# Substitutions in a helical minibinder against an SCP domain-containing protein

The target is an SCP domain-containing protein from the fungal group leotiomyceta, and its sequence here may represent a single domain. The site is mostly helical, with some adjoining loops, and mixes basic side chains with aromatic and aliphatic ones.

Target sequence: MRGSSAACHVLFFLLWVSATLANPIINEDTRSLEKRAVPPAPTDPTFISTILSRVNVYRNLHSAPPVTWDAGLAQTAKTAATRCSAVHTPNNRYGENIYSFYLIPKTRVPDFNLRLKKGIDWWYGEVRYYDVNNPAPAYHFTQLVWKSTKKIGCSWSPNQCATPNGDYFLVCEFDPQGNQGGQFHVNVLDA

The binder has 63 residues and meets the site with two helices and their connecting loop.

Starting binder: MSKKDLSKEQRKALKKILNAILDELEKLMDEYLEKNGETKESEKVFEEFFEVIIAEAILINKL

The predicted pose of the binder on its target:
């Protein structure tokens, strides 16, 4: 498998995307009308295991030790997510990543497991912008893989937010805090 | 291909092109989810798609 070239990967990917994105609509009138969904609590075992699994795969790619769950950080994250805002927590001593989404119409029931994975993957995807001499465009990525960070705790906003679009917010808190100036070269290792 | 085969300026240009392509592919994935809804089937498509996006994002970073 060492013989695969970047050109082969791109071609195979484009053929796969072409085939999957052209799929006909299979969920026409089969969807049921549902009540507004409530996001899983930060104590939900599937929520916790999904986060740890996905974050620690990315950390392993960058030679960072795995993080463990911290219920106190999850409670801090819940308080932050309850603010229903992309503005970071003031005077926060923890690292903090924020993701939000909304559906159209806002009465649609989200798949919170899908959205959790999408949020974490979206944070990591900033790796394509990462430059040790200018890390700001990639601060979600650098916090995810920050070598010295040991603990994580996350929470959705407890309900759909009262924002115009009916946003949901996901917040993760990290301890020790990452993204410290002058420390990127030792805490953000190559994949 | 080794980094010695491309100039610094050529590597910058390639990164810009590949990032533009990934931006478009992420947009298409979002449109797919919007059109097809958030179901077990579309979740599987999303996961397969994003594994490749992440692999390409790492490659771009290494250029």
């Amino acid at each position: 498998m060492r013989g695969s070239s970047a050109a082969c990967h791109v071609l195979f990917f484009l053929l796969w995307v072409s085939a999957t994105l052209a799929n006909p609509i299979i969920n026409e009138d089969t969807r049921s009308l549902e009540k507004r969904a409530v996001p899983p609590a930060p104590t939900d075992p599937t929520f916790i295991s999904t986060i740890l699994s996905r974050v620690n795969v990315y950390r392993n790619l960058h030679s960072a030790p795995p993080v463990t769950w911290d219920a106190g950080l999850a409670q801090t994250a819940k308080t932050a997510a309850t603010r229903c805002s992309a503005v970071h927590t003031p005077n926060n001593r923890y690292g903090e990543n924020i993701y939000s989404f909304y559906l159209i119409p806002k009465t649609r029931v989200p798949d919170f497991n899908l959205r959790l994975k999408k949020g974490i993957d979206w944070w990591y995807g900033e790796v394509r912008y990462y430059d040790v001499n200018n890390p700001a465009p990639a601060y979600h990525f650098t916090q995810l893989v920050w070598k010295s960070t040991k603990k994580i705790g996350c929470s959705w906003s407890p309900n759909q937010c009262a924002t115009p679009n009916g946003d949901y917010f996901l917040v993760c808190e990290f301890d020790p805090q990452g993204n410290q100036g002058g420390q990127f070269h030792v805490n953000v290792l190559d994949a | 291909m080794s980094k010695k085969d491309l100039s610094k300026e050529q590597r910058k240009a390639l990164k810009k092109i590949l990032n533009a392509i990934l931006d478009e592919l992420e947009k298409l994935m979002d449109e797919y989810l919007e059109k097809n809804g958030e179901t077990k089937e579309s979740e599987k498509v999303f996961e397969e798609f994003f594994e490749v996006i992440i692999a390409e994002a790492i490659l771009i970073n290494k250029l």

All structures and outcomes here are computed rather than measured, with each substitution judged from its predicted interface. Each variant is made from the incumbent, the best design so far, and compared with it.

## The loop and the charged side of helix 2

Changing binder glutamate 47 to tryptophan is computed to be unfavorable. Glu47, in helix 2, forms a salt bridge with target Lys117, whereas the indole only rests against that lysine. New contacts elsewhere, with target Phe13, Val17 and Ile25, apparently do not make up for the lost charge pair.

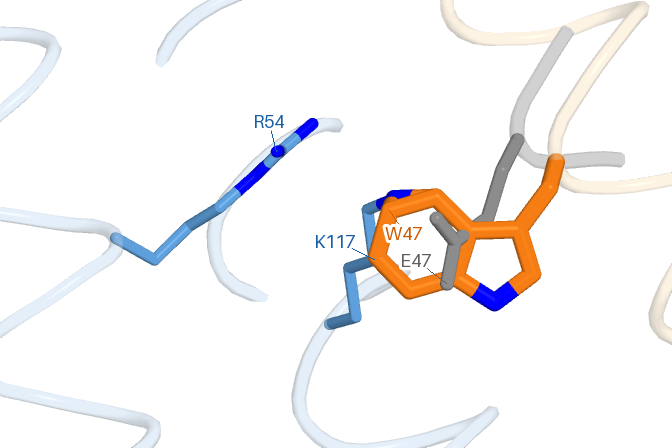
Glutamate 47 (gray, the old side chain) to tryptophan (orange, the new one), with target Arg54 and Lys117 in blue. Only one of the repeated predictions is pictured each time, with dashes for its possible hydrogen bonds; the text goes by what most predictions agree on, which may be fewer bonds.

Shortening glutamate 38 to aspartate in the binder's loop gives a variant that ranks better. Asp38 keeps the salt bridge to target Arg115 and the hydrogen bond to the backbone of Asp111, while its packing moves from Leu114 to Pro110 and Asp111. Binder Glu47 also gains a salt bridge with target Arg54. The shorter acid may sit more comfortably against the target's loop, and this variant becomes the incumbent.

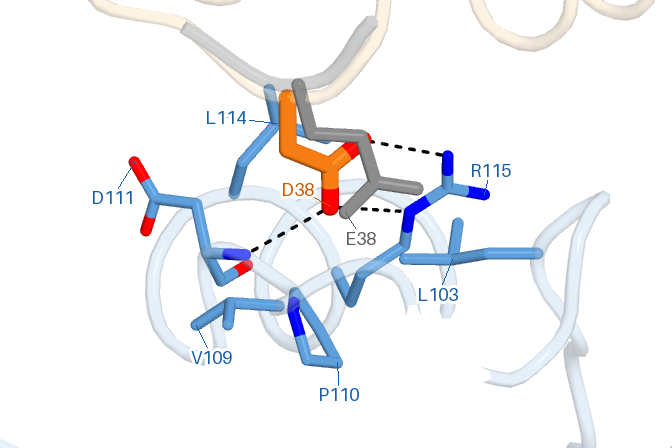
Glutamate 38 to aspartate, with target Pro110, Asp111, Leu114 and Arg115.

With glutamate 43 changed to tyrosine in helix 2, the binder is predicted to bind more weakly. Glu43 lies near the like-charged target Asp111, but it also pairs with Lys117 and touches Leu114. Tyrosine keeps only the leucine contact, and the bridge from binder Glu47 to target Arg54 disappears too. The lost pairing probably outweighs any relief from repulsion.

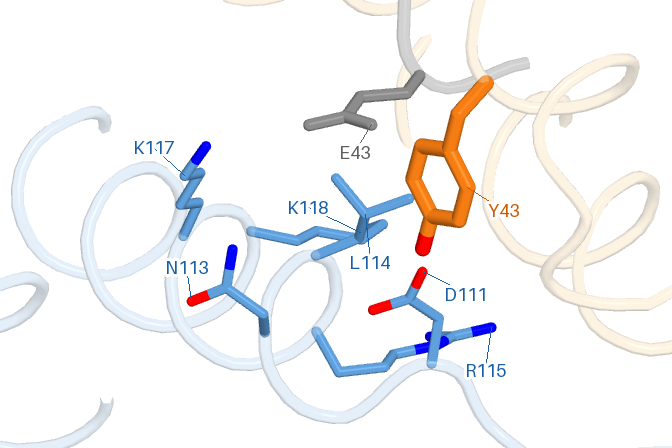
Glutamate 43 to tyrosine, with target Asp111, Leu114 and Lys117.

## Helix 1 and the periphery

Trimming leucine 22 to valine in binder helix 1 is computed to be favorable. Both side chains lie against target Arg128. Binder Asp23 loses its hydrogen bond to target Tyr129, and binder Leu25 leaves target Leu14 and Val17, so the contacts do not explain the gain. Val22 is carried forward alongside Asp38.

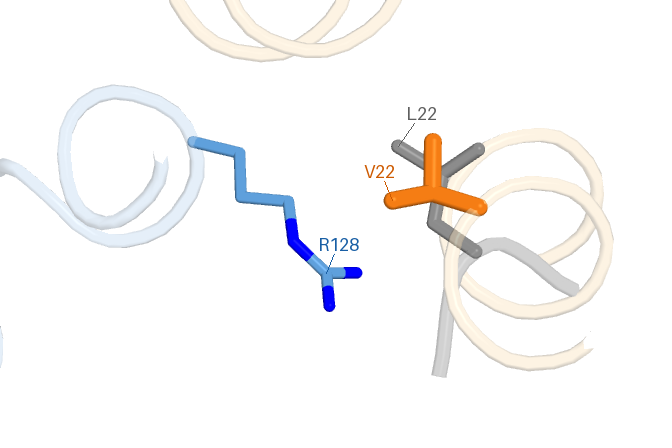
Leucine 22 to valine, beside target Arg128.

Converting glutamine 10 to glutamate leaves the ranking about the same. Neither residue, early in binder helix 1, makes a lasting contact with the target, so the added charge presumably has no partner there. The incumbent keeps Gln10.

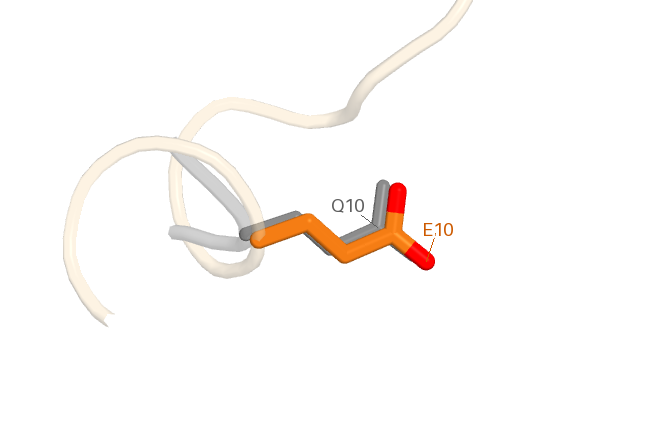
Glutamine 10 to glutamate, with no target residue near enough to draw.

The substitution of lysine 40 to leucine, at the start of binder helix 2, ranks worse. Neither side chain engages the target steadily, and the contacts offer no explanation. An effect on the binder's own conformation is possible but remains a guess.

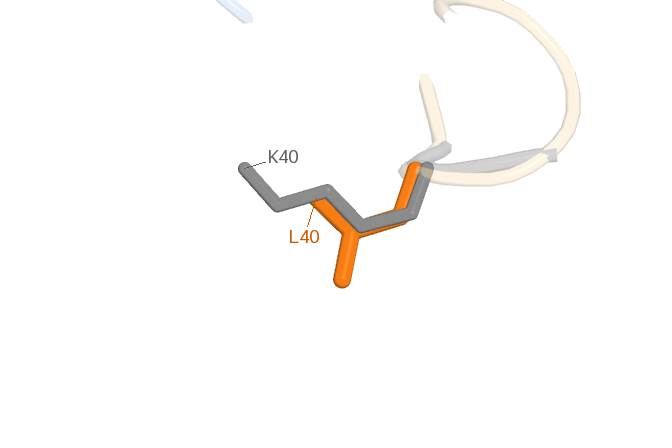
Lysine 40 to leucine, with no target residue in drawing range.

Near the binder's C terminus, lysine 62 to glutamine is computed to be roughly neutral. Lys62 rests on target Ala191 and hydrogen-bonds to its backbone, while glutamine only grazes it. This peripheral contact therefore seems to contribute little. The substitution is not kept.

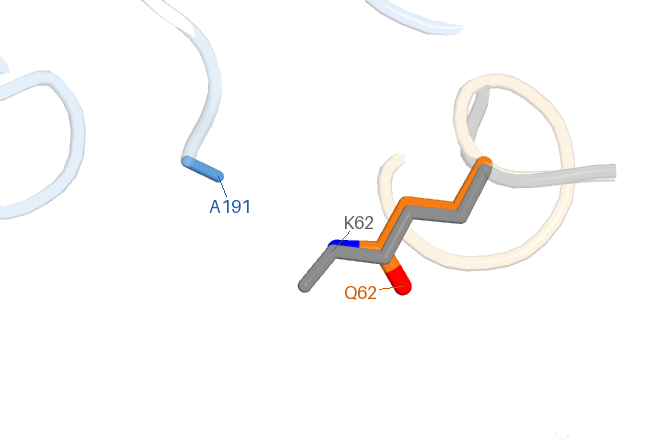
Lysine 62 to glutamine, beside target Ala191.

## The middle of the two helices

Changing phenylalanine 46 to tyrosine in binder helix 2 has little effect on predicted binding. Phe46 lies against target Lys117 and Lys118. The tyrosine lies against Leu114 and Lys118 and adds a hydrogen bond to target Asp121. That bond may only repay the cost of taking the hydroxyl out of water, and Phe46 stays.

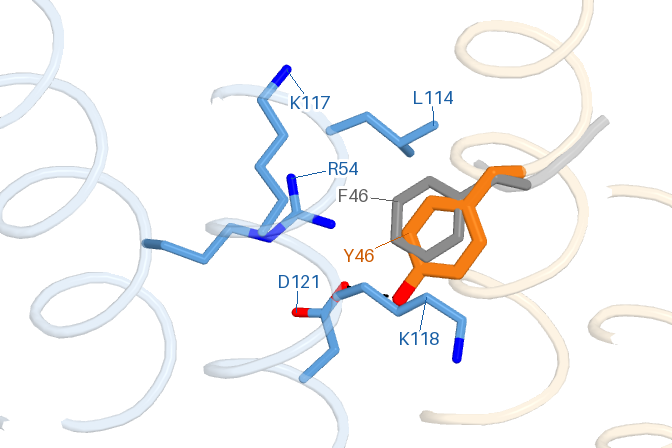
Phenylalanine 46 to tyrosine, with target Leu114, Lys117, Lys118 and Asp121.

One turn along, phenylalanine 50 to leucine ranks about level with the incumbent. Either side chain contacts target Asp121, suggesting that an aliphatic group can stand in for the ring in this background. Phe50 is retained.

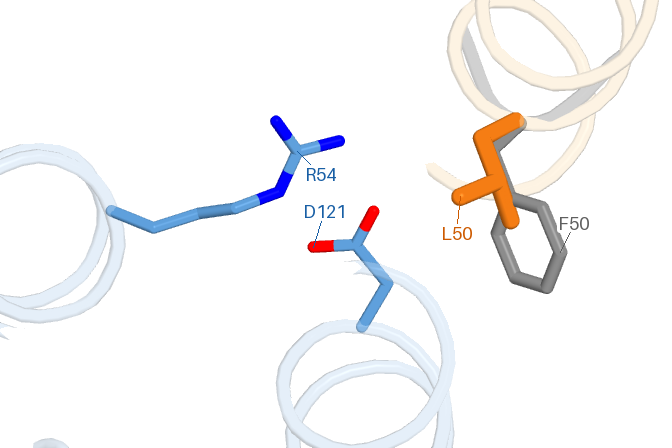
Phenylalanine 50 to leucine, with target Arg54 and Asp121.

The variant that takes glutamate 26 to tyrosine, in helix 1, is predicted to bind more tightly. It trades a salt bridge with target Arg128 for packing against target Trp122. Binder Phe50 now reaches Trp122 as well, and binder Val45 meets target Trp16. The added nonpolar contact plausibly outweighs both the lost bridge and a new like-charge approach between binder Glu47 and target Asp121. Tyr26 joins Val22 and Asp38 in the incumbent.

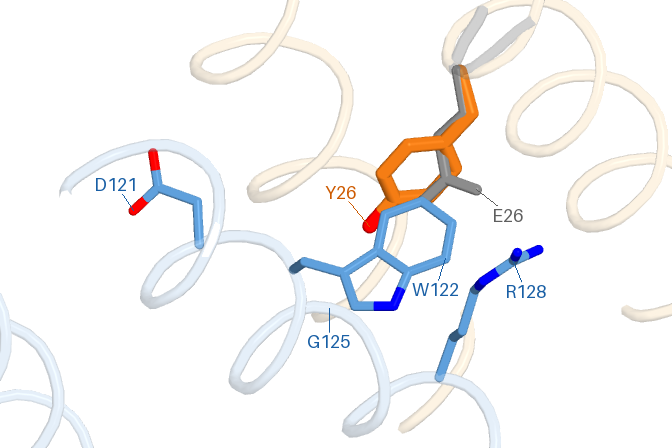
Glutamate 26 to tyrosine, with target Asp121, Trp122, Gly125 and Arg128.

## The C-terminal stretch of helix 2

Switching binder glutamate 56 to isoleucine makes no appreciable difference to the ranking. Neither residue holds a contact with the target. Binder Glu48 and Phe49 pick up contacts with target Trp16, without evident benefit, and Glu56 remains.

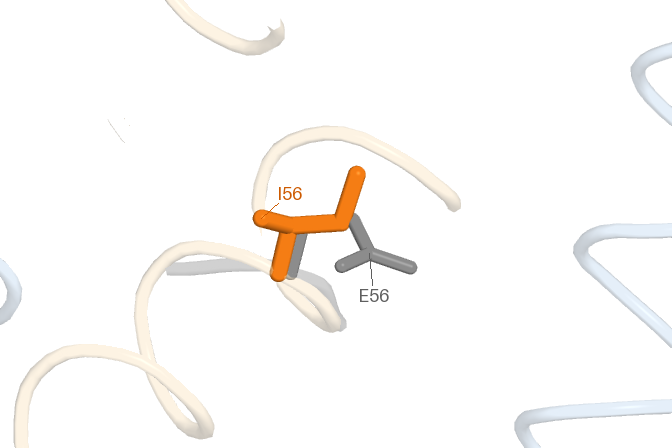
Glutamate 56 to isoleucine, with no target residue close enough to show.

Isoleucine 60 to aspartate is computed to be unfavorable. Binder Ile60 leans on target Arg128, but the aspartate finds no steady partner, despite a charge that could complement arginine. The binder shifts on the target, and the bonds from its Asn19 to Arg128 rearrange. Nonpolar packing at position 60 may help hold the binder in place.

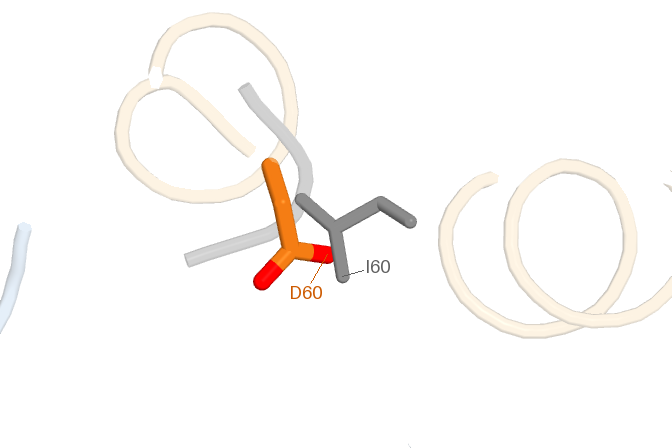
Isoleucine 60 to aspartate, with no target residue near enough to draw.

## Contacts with the target's aromatic residues and Arg128

Removing a hydroxyl, by changing binder tyrosine 26 to phenylalanine, gives a variant that ranks worse. The ring still meets target Trp122 and also touches Arg128. However, the contacts from binder Phe50 to Trp122 and from binder Val45 to Trp16, which arrived with tyrosine, are gone. The hydroxyl may favor that wider arrangement, although no hydrogen bond from it to the target is seen.

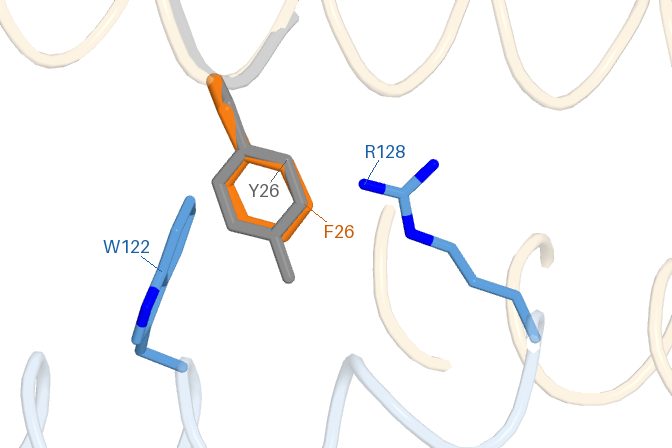
Tyrosine 26 to phenylalanine, with target Trp122 and Arg128.

Enlarging alanine 57 to methionine in binder helix 2 is predicted to weaken binding. Ala57 sits against target Arg128, and methionine extends that contact to Gly125. The binder moves, its Ile58 leaves target Tyr124 for Ala191, and its Val45 loses target Trp16. The space probably cannot take a long side chain without displacing the helix.

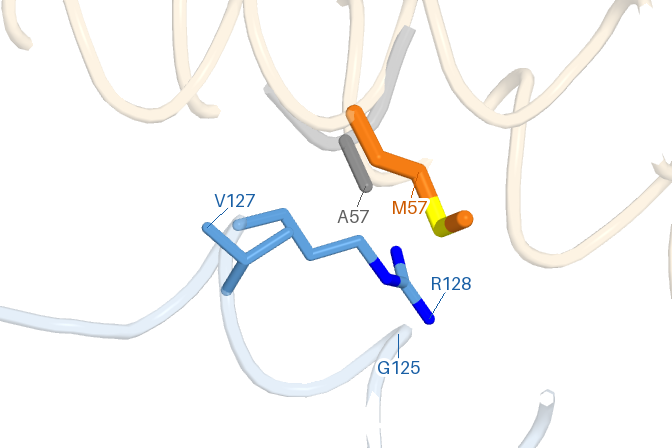
Alanine 57 to methionine, with target Gly125, Val127 and Arg128.

In the same helix, phenylalanine 49 to histidine is computed to be unfavorable. Phe49 rests on target Phe13, while histidine touches Phe13, Trp16 and Val17. Elsewhere, binder Leu33 and Val45 lose their contacts with target Leu114 and Trp16, respectively. The polar imidazole likely suits this hydrophobic patch poorly, even though it touches more of it.

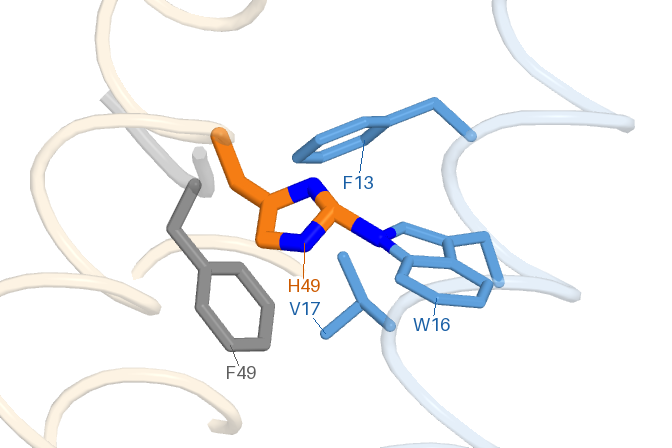
Phenylalanine 49 to histidine, with target Phe13, Trp16 and Val17.

## The two ends of the interface

Changing threonine 39 to methionine in the binder's loop ranks far worse. Thr39 only brushes target Asn27, Arg31 and Leu114, whereas methionine settles against Arg31. The neighboring binder Asp38 loses its hydrogen bond and packing with target Asp111 and its salt bridge with Arg115, pairing with Arg108 instead. The larger residue appears to pull the loop off its anchoring contacts.

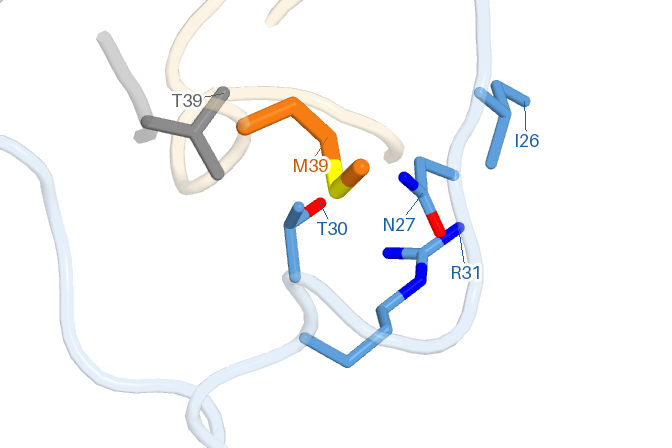
Threonine 39 to methionine, with target Ile26, Asn27, Thr30 and Arg31.

At the far end of helix 2, taking isoleucine 60 to glutamine yields a variant predicted to bind more weakly. As with aspartate, the contact with target Arg128 vanishes and the binder shifts. Since glutamine is neutral, the loss of hydrophobic packing is a likelier shared cause than charge.

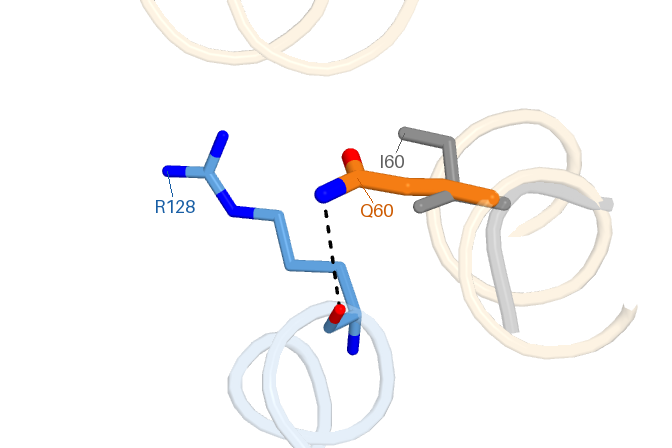
Isoleucine 60 to glutamine, with target Arg128.

## The whole interface

The best design overall carries leucine 22 to valine, glutamate 26 to tyrosine and glutamate 38 to aspartate. It ranks far better than the starting binder, and its interface is predicted with confidence.

Final binder: MSKKDLSKEQRKALKKILNAIVDELYKLMDEYLEKNGDTKESEKVFEEFFEVIIAEAILINKL

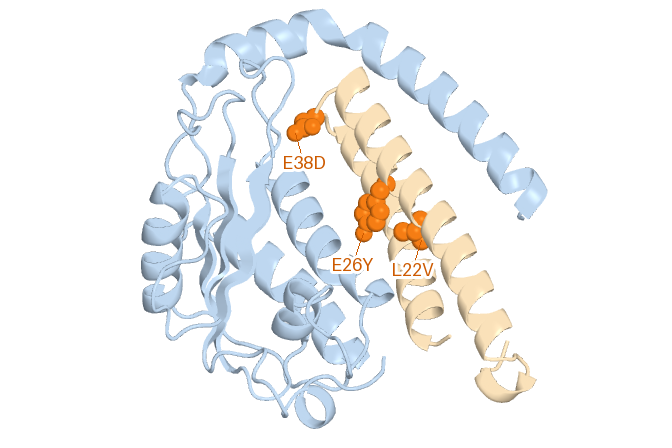
The final complex, with the target in pale blue, the binder in pale orange and the side chains that differ from the start as orange spheres.

Against this target, the predictions favor acidic side chains in the binder's loop and early in helix 2. The short Asp38 engages target Arg115 and the Asp111 backbone, while Glu43 and Glu47 pair with target Lys117. In the middle of the interface they favor aromatic packing, with Tyr26 on target Trp122 and Phe49 on target Phe13. Around target Arg128 they favor compact aliphatic residues: valine at binder position 22, alanine at 57 and isoleucine at 60. Binder positions 10, 46, 50, 56 and 62 each tolerate the one alternative tried.

The predictions argue against exchanging the binder's acids at 43 and 47 for aromatics, placing polar residues at 49 or 60, removing the hydroxyl of Tyr26 or, for unclear reasons, putting leucine at 40. They also disfavor a long side chain such as methionine at 57 and especially at 39, where a new local contact comes with the loss of established ones nearby.